# Side-chain requirements of a minibinder for phosphoglycolate phosphatase

The target is a bacterial phosphoglycolate phosphatase.

Target sequence: MVKVIFFDFDGVILDSMPIRDYGFKKIFKEFPQKEVEDFLVYHNNNGGLSRFHKIEYFYTNILKKTISEKEIEIYANEFSEIMKNELINKKYLISDTLNFIRKNNDNFIYHIVSGSEQKELRFLCKKLDIDKYFKSIEGSPTVKNDLVKNILDKEKYKKEESILIGDSINDYEAALINGISFFGFNNASLKDKGQYLDRFINLEGILNGKL

Starting binder sequence: SSDEAFERFFEGMKELYPELKRIAEAHGVPQADFRALFRAVFPRDDEYPEFEREAREALAEAIARQ

Computed backbone of the complex, before any changes:
């Protein structure tokens, strides 16, 4: 019987991708449109990677230029400020997911594990008034594999009673390495990576239908 | 200017995206299908009126196929 649910944040709880796309377009607006669009394809295919890695990738792999750690940090900080200003809008919460979380708050223990920077993540969750549902909210720089592992170890959760719900291959890999069940959501390319959830309204039936 | 067009696109998209998402959710369109139709319709920032029209049409088609 499932007792613990690990949630990814972006694309599972918060429909943040349009705003994150905008954030990258804005910090890179002085660069050619073609290269920025190529970057956005990379960004969208690599949802679990940090903004630091993605900024470095833009320079080294797309622009074919070097970039210093200091300059990466300047871009990352500018990106974070845009996210904090734009993503506190409750209209971006995924109603499907939030309805499940609110209805089942007494039935499961919830954790957030995210590639997003941890201070920004916790700020967003508090401003969106959803932090109260989660026993912990964990983000980068600790990688998602270790976030899941550390929570399982600290809380002594049984792996067979734990699931991870995510929208990226990075989420699938974190579940796999930790030996917990994975449900893909909001990304059709995950339909062949374990189980897949089209709508959260069906998740109760799926978890109880294993009864 | 191109800067002004970019900002108009973003301001328009900030209103359009959540509106269409609420409509999609109300009609049982899965989140992944909404994500895909929104992405597939428009690569260009500076063509917002065309983008808005095509996004609304794609959603209406997705709802009709439910």
């Amino acid at each position: 019987m499932v007792k613990v649910i690990f949630f990814d944040f972006d694309g599972v709880i918060l429909d943040s991708m349009p705003i994150r796309d905008y954030g990258f377009k804005k910090i890179f607006k002085e660069f050619p449109q073609k290269e920025v669009e190529d970057f956005l394809v990379y960004h969208n295919n690599n949802g679990g990677l940090s903004r630091f890695h993605k900024i470095e990738y833009f320079y080294t792999n797309i622009l074919k230029k070097t970039i210093s750690e200091k300059e990466i940090e300047i871009y990352a900080n500018e990106f974070s400020e845009i996210m904090k200003n734009e993503l506190i809008n409750k209209k971006y919460l995924i109603s499907d997911t939030l309805n499940f979380i609110r209805k089942n708050n007494d039935n499961f223990i919830y954790h957030i594990v995210s590639g997003s920077e941890q201070k920004e993540l916790r700020f967003l969750c508090k401003k969106l008034d959803i932090d109260k549902y989660f026993k912990s909210i964990e983000g980068s720089p600790t990688v998602k594999n270790d976030l899941v592992k550390n929570i399982l170890d600290k809380e002594k959760y049984k792996k067979e009673e734990s699931i991870l719900i995510g929208d990226s291959i990075n989420d699938y890999e974190a579940a796999l390495i930790n030996g917990i069940s994975f449900f893909g959501f909001n990304n059709a390319s995950l339909k062949d990576k374990g189980q897949y959830l089209d709508r959260f309204i069906n998740l109760e039936g799926i978890l109880n239908g294993k009864l | 200017s191109s800067d002004e067009a970019f900002e108009r696109f973003f301001e328009g998209m900030k209103e359009l995206y959540p509106e269409l998402k609420r409509i999609a959710e109300a009609h049982g369109v899965p989140q992944a299908d909404f994500r895909a139709l929104f992405r597939a319709v428009f690569p260009r920032d500076d063509e917002y009126p065309e983008f808005e029209r095509e996004a609304r049409e794609a959603l209406a088609e997705a709802i009709a196929r439910q």

Structures and effects on binding are all computed with a model, not measured.

## Helix 1 and the following loop

The first variant, K21V/R22Q, is predicted to destabilize the complex severely. In the starting design, binder K21 lies against target D15 and hydrogen-bonds to the backbone of target L93, while binder R22 only grazes target K91. Valine cannot supply that hydrogen bond, which may explain why the variant has no reliable placement, although the two changes are not separated.

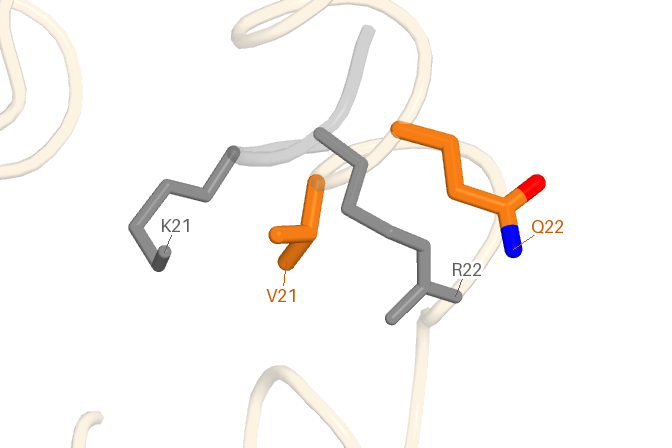
Close-up of K21V/R22Q with the old binder laid onto the new pose, old side chains in gray and new ones in orange; target residues, blue elsewhere, are too distant to be drawn. Each close-up shows one of several predicted models, with close polar atoms joined by dashes; some don't hold up in repeat predictions, and the text doesn't count them.

With F10L/P30S, the modelled interaction gets much weaker. Binder F10 originally rests on target I19 and Y22, whereas P30, in the binder's loop, makes only marginal contact with target D198 and R199. The model finds no convincing arrangement for this variant, and either change could be responsible.

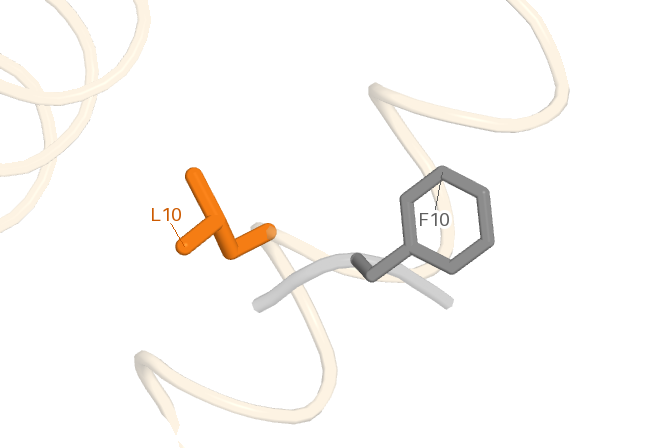
Close-up of F10L with the old binder laid onto the new pose and no target residue near enough to draw.

The predicted effect of E25R is strongly negative. Binder E25 hydrogen-bonds to target S95, including its backbone, and with arginine in its place the binder is no longer docked with confidence. Exchanging a hydrogen-bond acceptor for a longer, positively charged donor plausibly breaks this attachment. The starting design remains the incumbent.

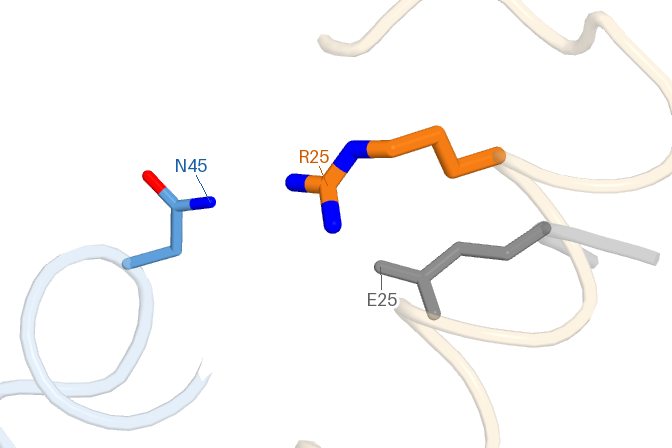
Close-up of E25R and target N45, with the old binder laid onto the new pose.

## Helix 2 and the loop beyond it

F38W/D46N is predicted to stabilize the complex, and both changes are carried forward. Binder position 38 has no persistent target contact with either ring at this stage. In the loop, D46 also has none, but N46 forms a hydrogen bond to target K25. Binder R39 additionally meets target N44, and the backbone of binder R44 bonds to target Q33. The end of helix 2 thus appears better seated, though neither change can be credited alone.

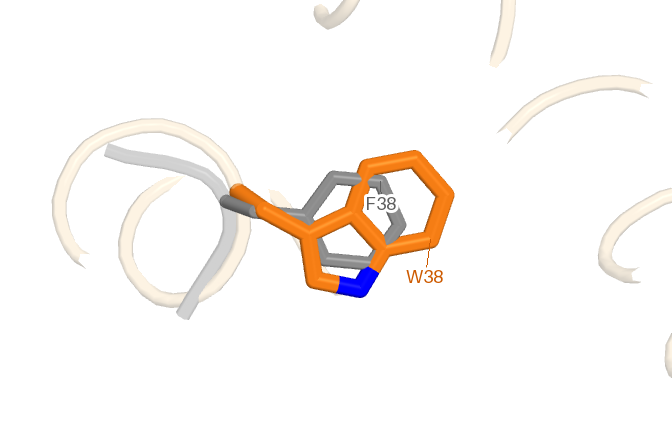
Close-up of F38W, with no target residue near enough to draw.

A32S is superior by the score and joins the incumbent. Serine keeps the backbone hydrogen bond and packing that alanine has with target N186, and also reaches target N187. A small polar side chain may suit this pair of loop asparagines, but the effects extend further. Binder M13 gains target Y22, binder Y17 trades target Y92 for M17, and binder K21 exchanges its earlier contacts for a salt bridge with target D15.

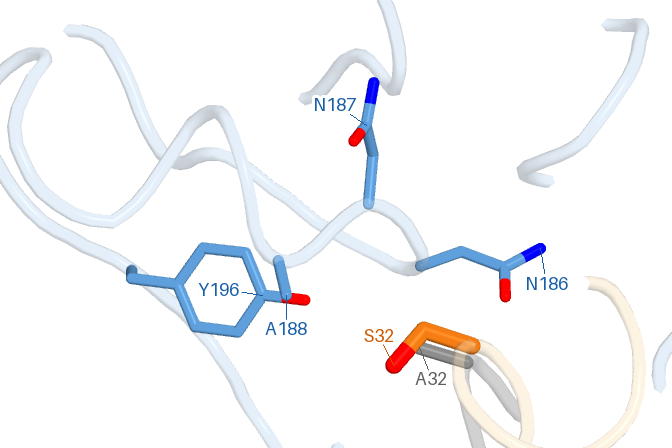
Close-up of A32S with target N186, N187, A188 and Y196.

## Binder position 6 and the region around target D15

For F6W, the predicted effect is negative. The incumbent's F6, in helix 1, lies against target Y22, K25, K26 and K29, where a tyrosine ring and the hydrocarbon stems of lysines can offer a nonpolar surface. Tryptophan retains only K25, and the salt bridge between binder K21 and target D15 is lost. The larger ring probably fits this site less well.

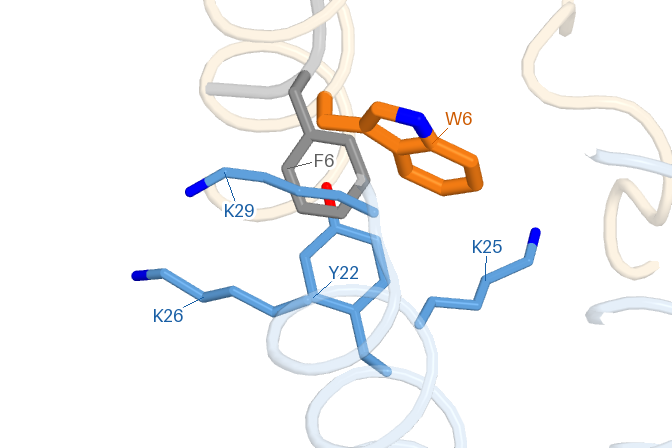
Close-up of F6W with target Y22, K25, K26 and K29.

The variant K21E/Q31T is far inferior to the incumbent by the score. Before the changes, binder K21 pairs with target D15 and binder Q31 touches target N186; afterwards, the binder's position is uncertain. Repulsion between the new glutamate and D15 is a reasonable explanation. Both variants that remove K21 fare very poorly, but each carries a second change.

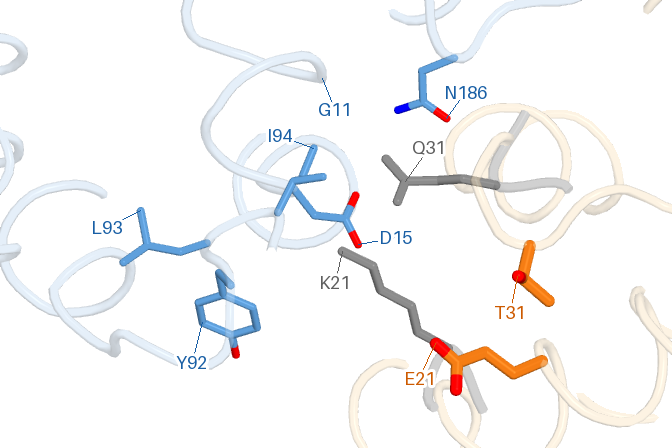
Close-up of K21E/Q31T with target G11, D15, Y92, L93, I94 and N186.

F6R makes the modelled interaction much weaker. Arginine holds none of the phenylalanine's contacts, and the binder shifts, losing the salt bridge from its D3 to target K29 and the contact of its F10 with target E86. A positive charge is presumably unwelcome among target K25, K26 and K29. The incumbent keeps F6.

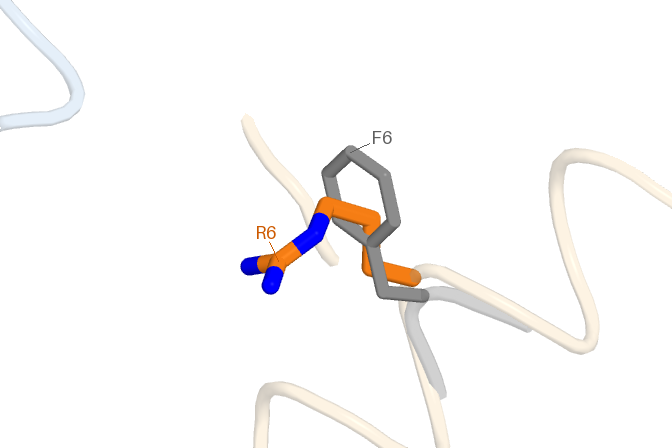
Close-up of F6R with the old binder laid onto the new pose and no target residue near enough to draw.

## The end of helix 2 and the aromatic face of helix 1

D45H has a positive predicted effect and is retained. Both residues at this binder loop position hydrogen-bond to target K25 through the backbone, and in the variant the backbone of binder F42 bonds to K25 as well. Since histidine adds no contact of its own, the benefit may be indirect, arising from how the neighbouring backbone settles around the lysine.

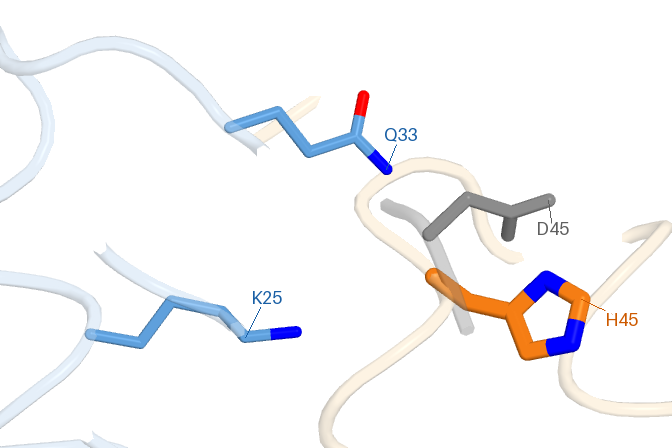
Close-up of D45H with target K25 and Q33.

Relative to this new incumbent, Y17S/F42S is predicted to destabilize the complex greatly. Binder Y17 covers target D15, M17 and P18 and hydrogen-bonds to D15, while binder F42 sits among target D21, Y22, K25 and L40. With two serines, no dependable binding mode emerges. The loss of so much aromatic surface is the likely cause, although each ring's share is unknown.

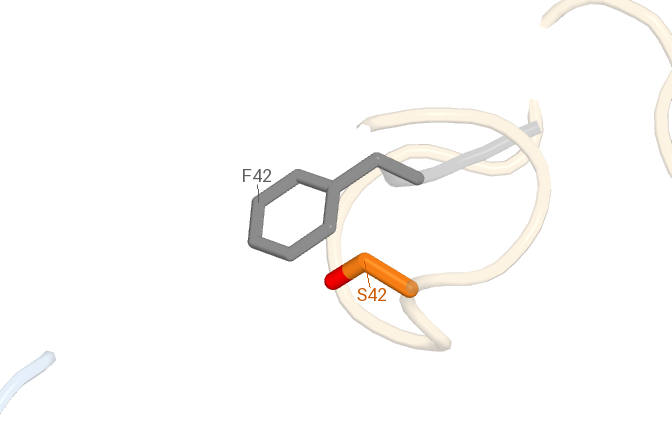
Close-up of F42S with the old binder laid onto the new pose and no target residue near enough to draw.

F6H leaves the modelled interaction essentially unchanged and is not adopted. Of the phenylalanine's target partners, histidine keeps only K29, while binder N46 gains a contact with target Q33. Lost contacts alone therefore do not explain the outcomes at position 6. Taken with tryptophan and arginine, the result suggests that the site prefers a modestly sized, largely uncharged ring.

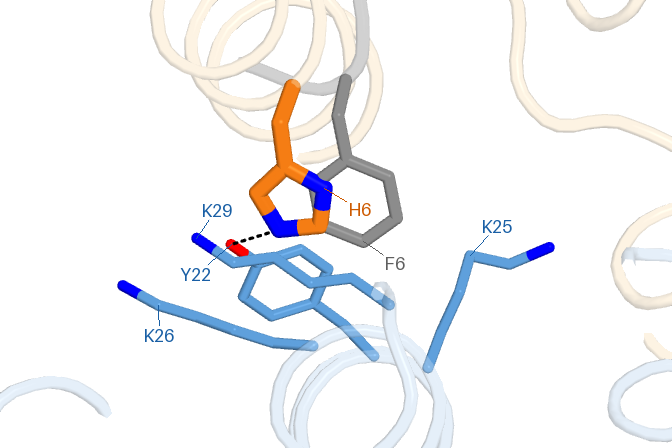
Close-up of F6H with target Y22, K25, K26 and K29.

The predicted effect of S32M/P43H is sharply negative. In the incumbent, binder S32 adjoins target N186 and N187, and binder P43 fits against target E37 and L40. The variant cannot be placed reliably. Both changes add bulk at contact points along helix 2, so crowding at either could account for the result.

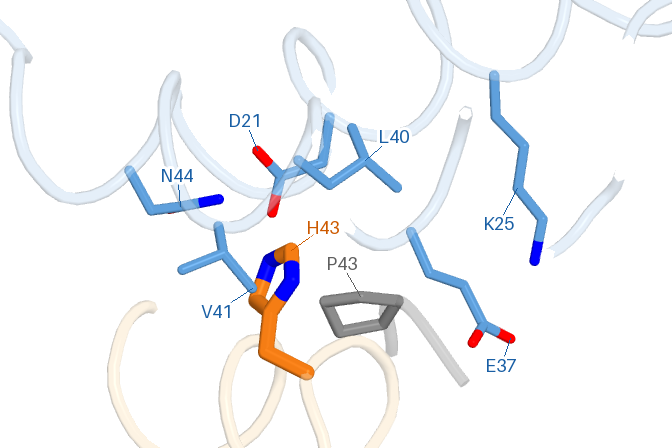
Close-up of P43H with target D21, K25, E37, L40, V41 and N44.

F9L/F10L is inferior by the score. Binder position 9 loses its contact with target K25, and position 10 keeps target Y22 and E86 but no longer reaches I19. Binder S32 also parts from target N187. Leucine preserves hydrophobicity, so the reach or flat shape of at least one of the rings seems to matter.

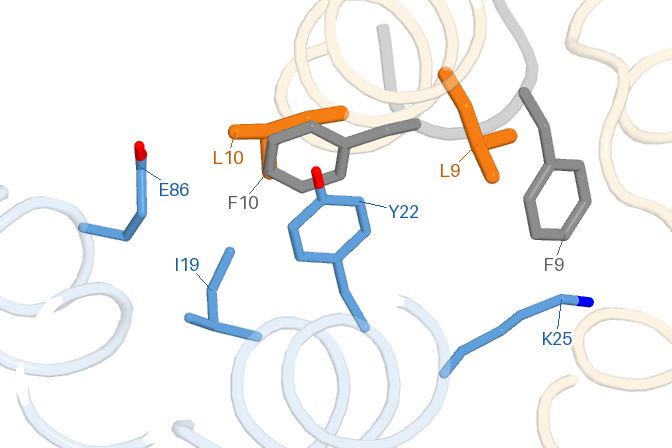
Close-up of F9L/F10L with target I19, Y22, K25 and E86.

For N46T, the predicted effect is about neutral, and the incumbent stands. The asparagine's hydrogen bond to target K25 gives way to packing between threonine and target Q33. Either the new contact compensates or the bond contributes little, which cautions against attributing the gain from F38W/D46N to that bond alone.

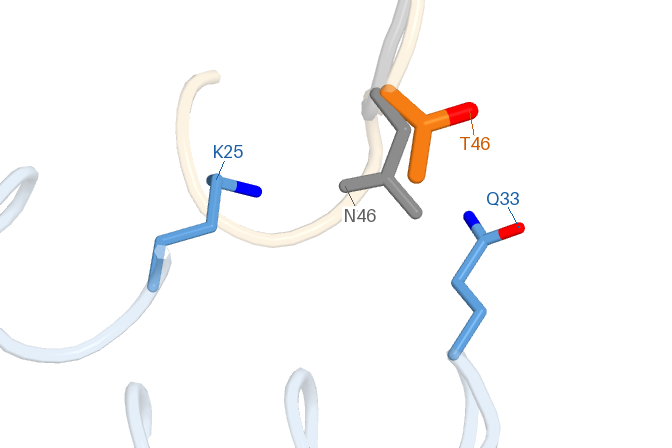
Close-up of N46T with target K25 and Q33.

With F42K, the modelled interaction gets far weaker. Lysine sustains neither the phenylalanine's packing against target D21, Y22, K25 and L40 nor its backbone bond to K25. The binder moves, separating its D3 and F6 from target K29 and its K14 from target I19. This single change isolates the importance of F42: a flexible cation apparently cannot replace the ring, even with the acidic D21 nearby.

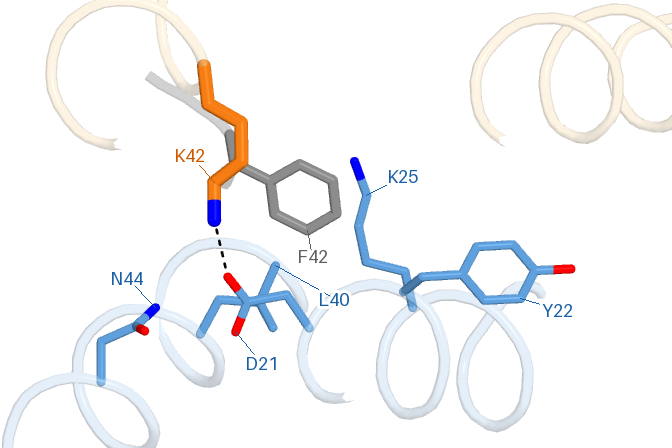
Close-up of F42K with target D21, Y22, K25, L40 and N44.

## The interface as a whole

The best design carries A32S/F38W/D45H/D46N. It is far superior to the starting design by the score, and its interface is predicted with confidence.

Final binder sequence: SSDEAFERFFEGMKELYPELKRIAEAHGVPQSDFRALWRAVFPRHNEYPEFEREAREALAEAIARQ

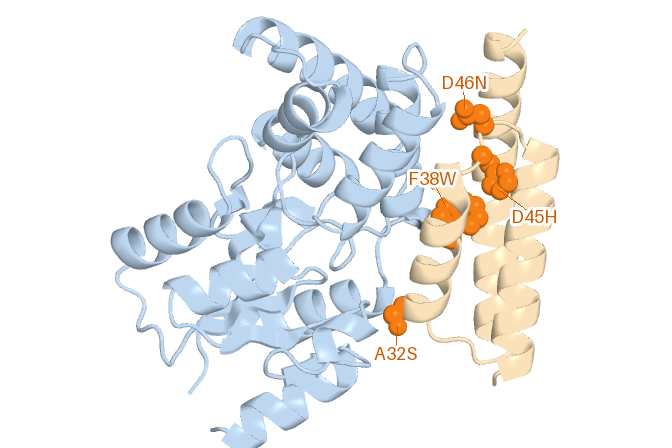
The whole final complex, with the target in pale blue, the binder in pale orange and the side chains that differ from the start as orange spheres.

The predictions favor a binder that lays aromatic side chains along the target helix running from M17 to K26. The clearest case is phenylalanine at binder position 42. Position 6 accepts phenylalanine or histidine, and paired changes support keeping rings at 9 and 10. Binder M13, Y17 and, in the final complex, W38 also cover this helix, although their individual contributions are untested.

Around this core, the favored design pairs binder D3, K14, K21, R35 and R39 with the opposite charges of target K29, E86, D15, D167 and D21, respectively. It keeps glutamate at binder position 25 and places a small serine at 32 beside target N186 and N187. Backbone hydrogen bonds from binder F42, R44 and H45 engage target K25 and Q33, with histidine preferred to aspartate at 45 and either asparagine or threonine serving at 46.

The predictions disfavor arginine at binder positions 6 and 25, lysine at 42 and tryptophan at 6. With less certainty, because the changes come in pairs, they also argue against replacing K21, shrinking the other aromatic residues of helix 1, or adding bulk at 32 and 43.